Biochemist: The only tryptophan in our target, an acylphosphatase from the Parcubacteria group, sits in a helix at the binding site. The binder is a nanobody, numbered sequentially along its chain.

Target sequence: MITAEFDVHGRVQGVSLRAMIQEQATQKGLTGYVKNTSEGSVRVVCQGDPDAINALSAWLKSNPGSSHIDDVTVSQLDTNMQYSHFTTLYS

Starting nanobody: QVQLQESGGGLVQPGGSLRLSCAASGSISSIGAMGWYRQAPGKQREQVATIFRSGYIDYADSVKGRFTISRDNAKNTVYLQMNSLKPEDTAVYYCNAYLSGGIFFDTESWGQGTQVTVSS

The two are predicted to dock like this:
């Protein structure tokens, strides 16, 4: 089990992307959260199998729904917190 | 660098079956996953199925229960068995490979595509 952070740039807010990410991450067995940032991007923190994390990343790059993805930056975080579910956070 | 060669496309009636093959060559040790995407005229390319080195498999909802992806490691080849084909499955099918030097994928290789046509 690893923890990863995605920073998702493009036309990504106001297009239902957070809801689609929550559904996809849950379906893939991932836990964590998704939120809009004040800079206009979407932040994803997910925990689980590296293959499921890579599958979520590949799905994001396919411009899901009405979104247009310019860039997905992915990095590993230390696993010092365990999430029980995947949730959408509202700022 | 990875080269991909697709085969097995063609014309088939609704309800029929086809089996696509994709052989990989080159730096195959860097392949973390291989799979299939498809693109119908006027539509965006969409995922069909992906098989990961670990054996994890991801299918699009529209093909679950009808399509099966499998892998022959000795031949570095993935297969897509497509059953119960519908006219909506008509598209160019592309093989792809996800490459990584670490945990996360960083590059992709694509085949040239093979046409699948489902028509009565």

How do they meet?

Structural biologist: Every structure and every effect on binding here comes from computation, not measurement. The nanobody's CDR2 loop lies against the target's helical residues Asp51, Ala52 and Ala55, and reaches Lys28. CDR3 touches the target's Asn54 and Ala58 and extends onto the neighboring strands.

Biochemist: What happens with tyrosine 56 to glycine and phenylalanine 105 to leucine in the nanobody?

Structural biologist: Predicted binding is much weaker, with no reliable placement on the target. In the parent sequence, CDR2's Tyr56 covers the target's Asp51 and Ala52, while CDR3's Phe105 rests on the target's Asn54 and hydrogen-bonds to it through the backbone. Glycine removes a whole side chain and loosens the loop, but either replacement could be responsible.

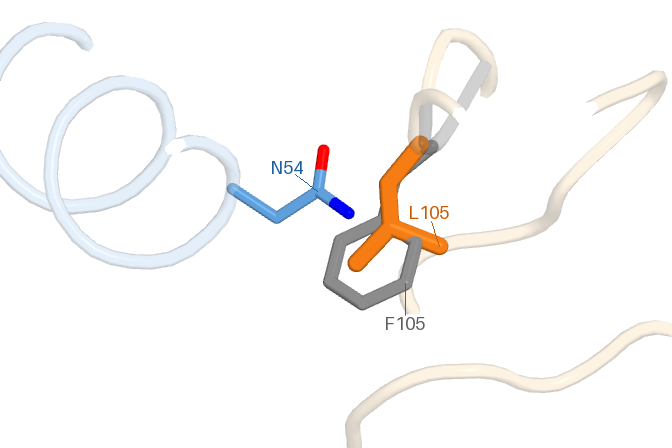
Phenylalanine 105 to leucine beside the target's Asn54, with the old side chain gray, the new one orange and target residues blue. Dashes in these pictures mark polar contacts in a single prediction; a bond that most other predictions lack is treated as absent in the text.

Biochemist: And serine 54 to glutamine, aspartate 58 to glycine and phenylalanine 105 to serine?

Structural biologist: This design ranks far worse, and its position is uncertain. In CDR2, Ser54 normally hydrogen-bonds to the target's Asp51, and Asp58 forms a salt bridge with the target's Lys28. Glutamine may overreach, glycine cannot pair with a charge, and serine offers little of Phe105's surface.

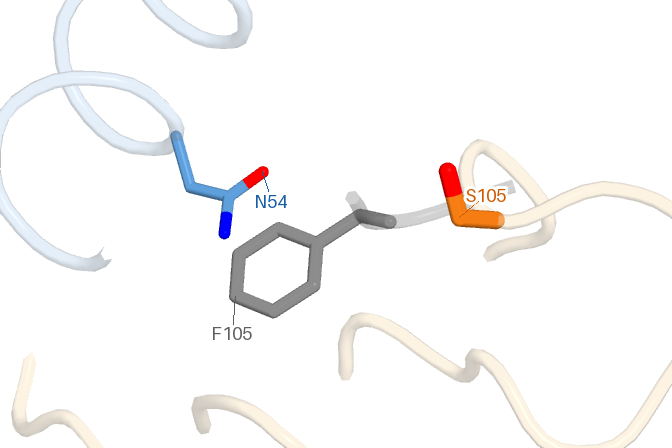
Phenylalanine 105 to serine near the target's Asn54, with the variant laid onto the earlier design's pose.

Biochemist: What about phenylalanine 52 to tryptophan with phenylalanine 104 to leucine?

Structural biologist: The pair is predicted to weaken binding greatly, leaving no dependable complex. CDR2's Phe52 lies against the target's Asp51 and Ala55, where tryptophan may be too bulky. CDR3's Phe104 spans the target's strand residues Ile2, Ala4, Val74, Ser75 and Gln76, a largely nonpolar patch that leucine may fill less well.

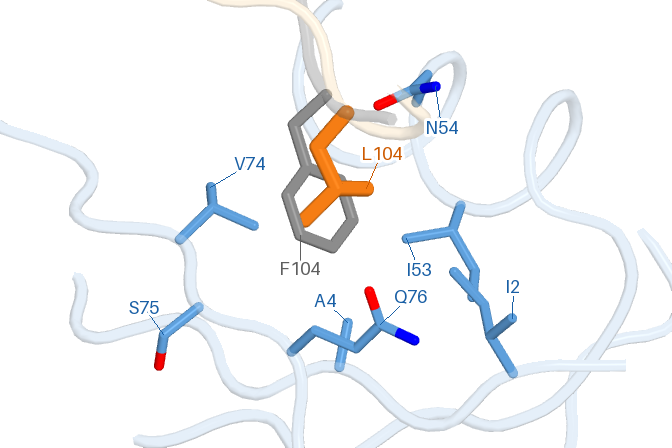
Phenylalanine 104 to leucine among the target's Ile2, Ala4, Val74 and Gln76.

Biochemist: How does aspartate 58 to serine fare alongside tyrosine 98 to isoleucine?

Structural biologist: Predicted binding is sharply reduced, and no convincing arrangement emerges. Serine gives up the negative charge facing the target's Lys28. Isoleucine replaces a CDR3 ring that leans on the target's Ala58, so two separate contacts are disturbed together.

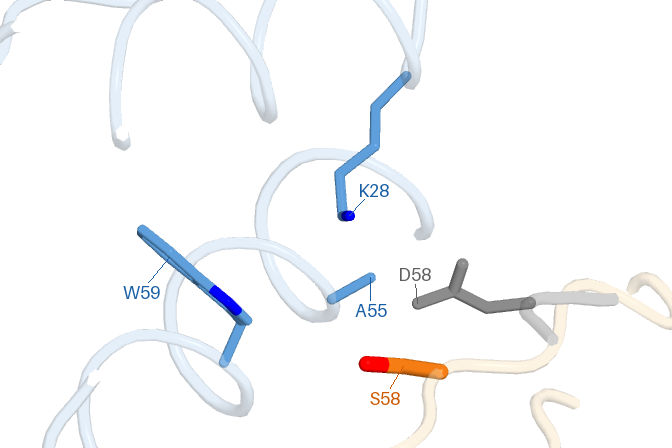
Aspartate 58 to serine near the target's Lys28, Ala55 and Trp59.

Biochemist: Take phenylalanine 52 to tyrosine and serine 54 to asparagine.

Structural biologist: That ranks worse, though the complex still forms in the model. The nanobody's Tyr52 keeps the target's Ala55 but loses Asp51. The new asparagine touches that aspartate without serine's hydrogen bond, and the nanobody's Tyr56 loses contact with it too. A looser hold on Asp51 is the likely cost.

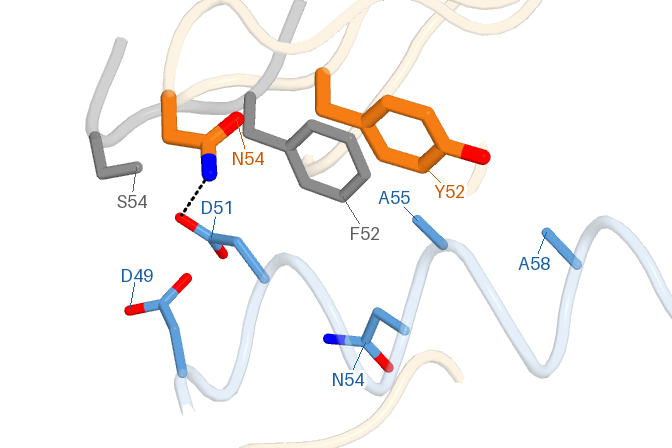
Phenylalanine 52 to tyrosine and serine 54 to asparagine near the target's Asp51, Asn54 and Ala55.

Biochemist: Suppose we have serine 54 to leucine and tyrosine 98 to arginine.

Structural biologist: Predicted binding is weaker. Leu54 touches the target's Asp51 and hydrogen-bonds to it through the backbone, and the nanobody's Tyr56 gains the target's Ala55. But Arg98 finds no stable partner, whereas tyrosine reaches the target's Ala58. A greasy side chain beside a carboxylate could be costly, as could an unpaired charge.

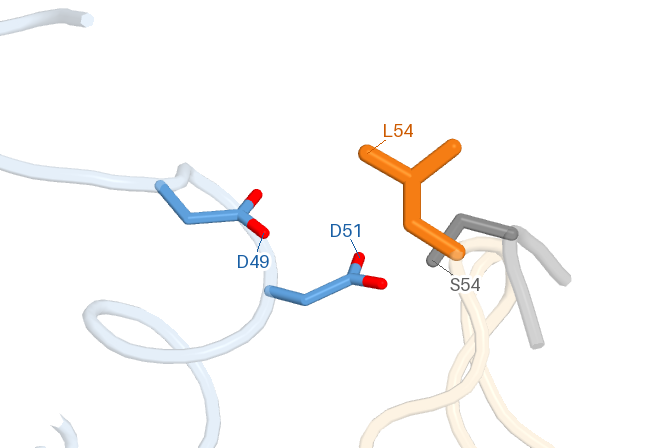
Serine 54 to leucine beside the target's Asp49 and Asp51.

Biochemist: What comes of aspartate 58 to asparagine with isoleucine 103 to valine?

Structural biologist: The design ranks far worse and has no trustworthy docking position. Asparagine keeps aspartate's shape but lacks the charge for the target's Lys28. CDR3's Ile103 bonds to the target's Asn54 through its backbone, which valine could also do, so I suspect the lost charge more.

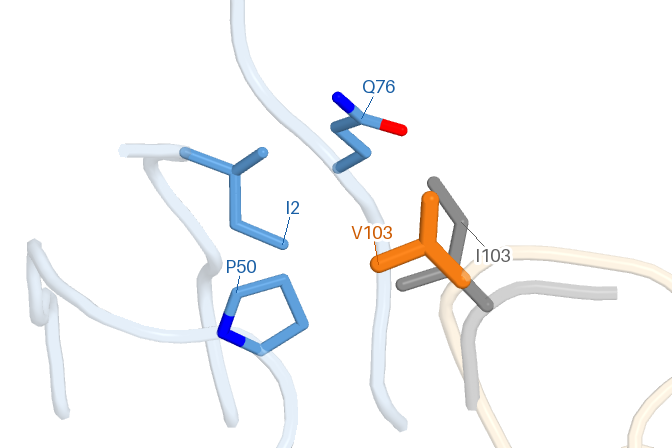
Isoleucine 103 to valine near the target's Ile2, Pro50 and Gln76.

Biochemist: And aspartate 58 to asparagine with glycine 32 to aspartate and tyrosine 98 to valine?

Structural biologist: These are predicted to weaken binding severely, and the placement is again unresolved. The charge facing the target's Lys28 is gone, as is the ring against its Ala58. Gly32, in CDR1, makes no persistent target contact, so an aspartate there might act indirectly.

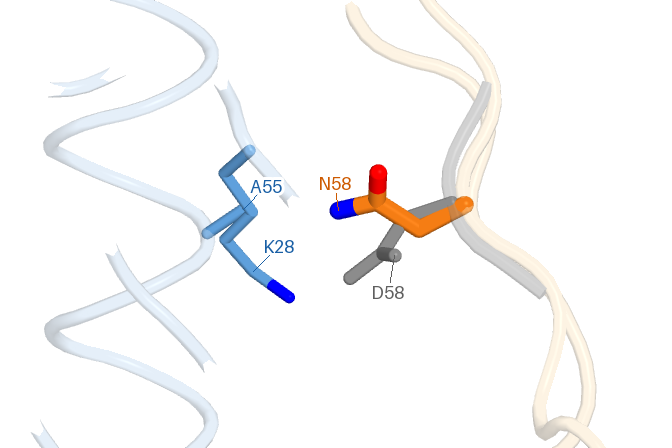
Aspartate 58 to asparagine near the target's Lys28 and Ala55, with the variant laid onto the earlier design's pose.

Biochemist: How about phenylalanine 52 to histidine and aspartate 58 to leucine?

Structural biologist: Predicted binding is much weaker, without a credible complex to inspect. Histidine puts a more polar ring by the target's Asp51 and Ala55, and leucine offers the target's Lys28 only hydrocarbon in place of an opposite charge.

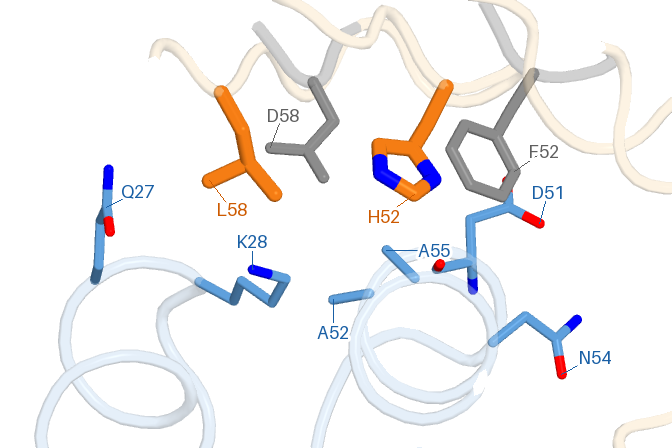
Phenylalanine 52 to histidine and aspartate 58 to leucine near the target's Lys28, Asp51 and Ala55.

Biochemist: What does serine 54 to asparagine do with aspartate 58 to glutamate?

Structural biologist: It ranks far worse, with no settled binding position. Glutamate keeps the charge but is longer, so the bridge to the target's Lys28 may depend on reach too. Asparagine also costs the hydrogen bond to the target's Asp51 in the earlier design carrying it, so glutamate cannot take all the blame.

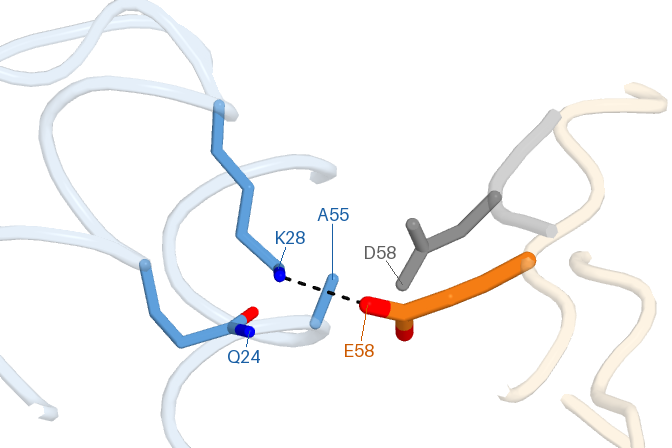
Aspartate 58 to glutamate near the target's Gln24, Lys28 and Ala55.

Biochemist: Consider phenylalanine 52 to leucine and threonine 107 to serine.

Structural biologist: Predicted binding is improved, and this becomes the parent sequence. Leu52 keeps the target's Asp51 and releases Ala55, while CDR3 position 107 has no lasting target contact before or after. The gains are in the nanobody's framework: Tyr37 hydrogen-bonds to the backbone of the target's Ala58 and touches Ser62, and Gln44 bonds to the backbone of the target's Ser67. The smaller leucine may let the nanobody settle differently, though its effect is not isolated.

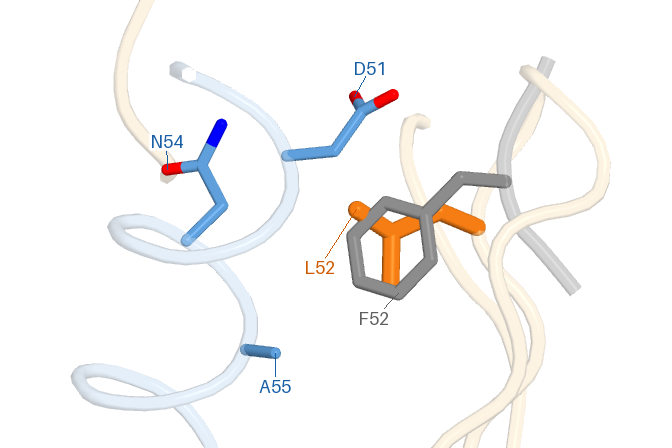
Phenylalanine 52 to leucine beside the target's Asp51, Asn54 and Ala55.

Biochemist: From there, what of glycine 32 to alanine and tyrosine 98 to alanine?

Structural biologist: Predicted binding is much stronger, so both enter the parent sequence. Ala32, like glycine, stays clear of the target. Ala98 gives up the target's Ala58 and only grazes Lys61. Yet the nanobody's Tyr37 shifts from the target's Ser62 to Lys61, and framework Arg45 hydrogen-bonds to the backbone of the target's Lys61 and Asn63. Removing the ring perhaps makes room for a closer approach, while Ala32 may steady CDR1.

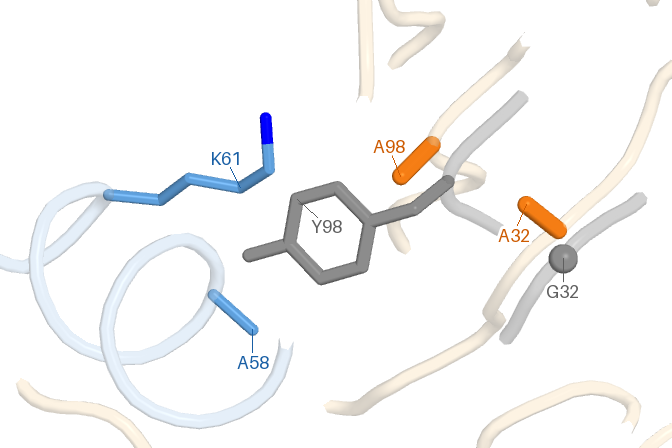
Tyrosine 98 to alanine and glycine 32 to alanine, with the target's Ala58 and Lys61.

Biochemist: And asparagine 96 to isoleucine, phenylalanine 104 to tyrosine and phenylalanine 105 to arginine, all in CDR3?

Structural biologist: That design ranks far worse and cannot be placed with confidence. In the parent sequence, Asn96 touches the target's Lys61, Phe104 fills the strand patch along with the target's Ile53, and Phe105 covers the target's Asn54, Ser57 and Ala58. Isoleucine removes a polar neighbor of the lysine, while a hydroxyl and a charge arrive where nonpolar rings fit. Any could hurt.

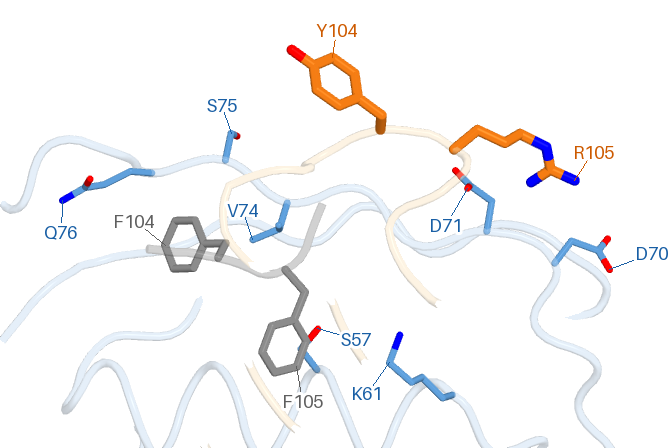
Phenylalanine 104 to tyrosine and phenylalanine 105 to arginine near the target's Ser57, Lys61 and Val74, with the variant laid onto the earlier design's pose.

Biochemist: What about glycine 101 to arginine with phenylalanine 105 to leucine?

Structural biologist: Predicted binding is greatly reduced, and the docking is unreliable. Gly101 has no regular target contact, but arginine adds bulk and charge to CDR3. Leucine offers less surface to the target's Asn54, Ser57 and Ala58. These contacts alone do not explain so large a drop.

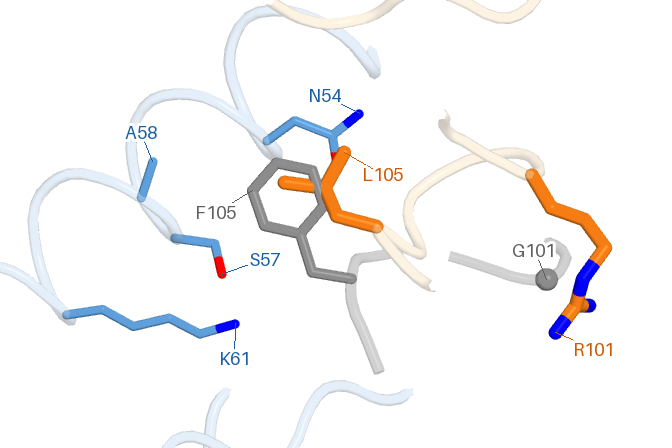
Phenylalanine 105 to leucine and glycine 101 to arginine, with the target's Asn54, Ser57, Ala58 and Lys61.

Biochemist: Now tyrosine 56 to glutamate, phenylalanine 104 to arginine and glutamate 108 to arginine?

Structural biologist: Together they are predicted to weaken binding drastically, with no clear pose. Glu56 would put a negative charge by the target's Asp51, and Arg104 a positive one in the nonpolar patch. CDR3's Glu108 forms a salt bridge with the target's Lys61, which arginine would repel.

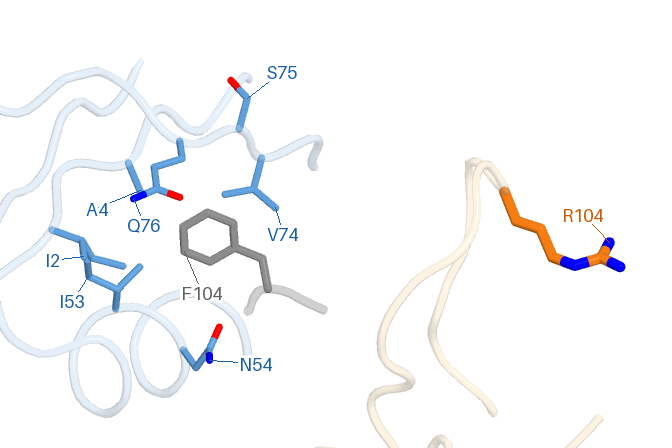
Phenylalanine 104 to arginine among the target's Ile2, Ala4, Ile53 and Val74, with the variant laid onto the earlier design's pose.

Biochemist: And glycine 101 to arginine, phenylalanine 105 to leucine and glutamate 108 to aspartate?

Structural biologist: Predicted binding is stronger, and all three are kept. Arg101 just brushes the target's Val74. Leu105 drops the target's Ser57, keeps Asn54 and Ala58, and adds a backbone hydrogen bond to that asparagine, which the nanobody's Leu52 now also touches. Asp108 retains the salt bridge and nestles against the target's Lys61, while the nanobody's Asn96 lets go. Without Asp108, the other two replacements rank far worse, so it makes the difference in this combination, possibly by holding the lysine closer.

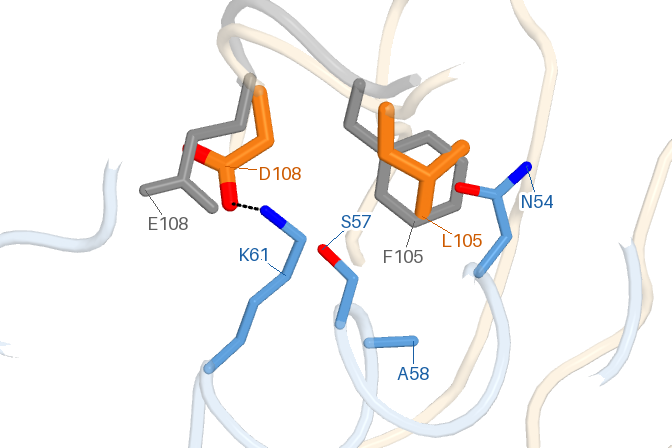
Phenylalanine 105 to leucine and glutamate 108 to aspartate beside the target's Asn54, Ser57, Ala58 and Lys61.

Biochemist: Which design is best overall?

Structural biologist: That one, which ranks far better than the start and has a confidently predicted interface. It carries Ala32, Leu52, Ala98, Arg101, Leu105, Ser107 and Asp108.

Final nanobody: QVQLQESGGGLVQPGGSLRLSCAASGSISSIAAMGWYRQAPGKQREQVATILRSGYIDYADSVKGRFTISRDNAKNTVYLQMNSLKPEDTAVYYCNAALSRGIFLDSDSWGQGTQVTVSS

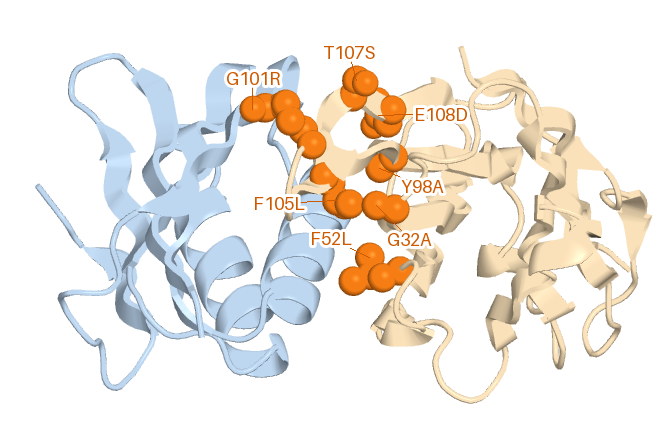
The whole final complex, with the target pale blue, the nanobody pale orange and side chains differing from the start as orange spheres.

Biochemist: So what does this target want from a binder?

Structural biologist: The predictions favor short acidic side chains facing its lysines: the nanobody's Asp58 for Lys28, and Asp108 for Lys61. They favor phenylalanine at binder position 104 on the strand patch, and a small hydrogen-bonding Ser54 with Tyr56 and Leu52 around the target's Asp51. The backbones of the nanobody's Ile103 and Leu105 hold the target's Asn54. A small residue at binder position 98 appears to let framework Tyr37, Gln44 and Arg45 engage the target's helix end and following loop, with Trp110 also against the target's Lys61.

They argue against bulkier rings at binder position 52, like charges facing the target's Asp51 or Lys61, and replacing the nanobody's Asp58 or Phe104, since every design that does so ranks far worse. Replacements always come in groups here, so most of these single-position preferences remain inferences.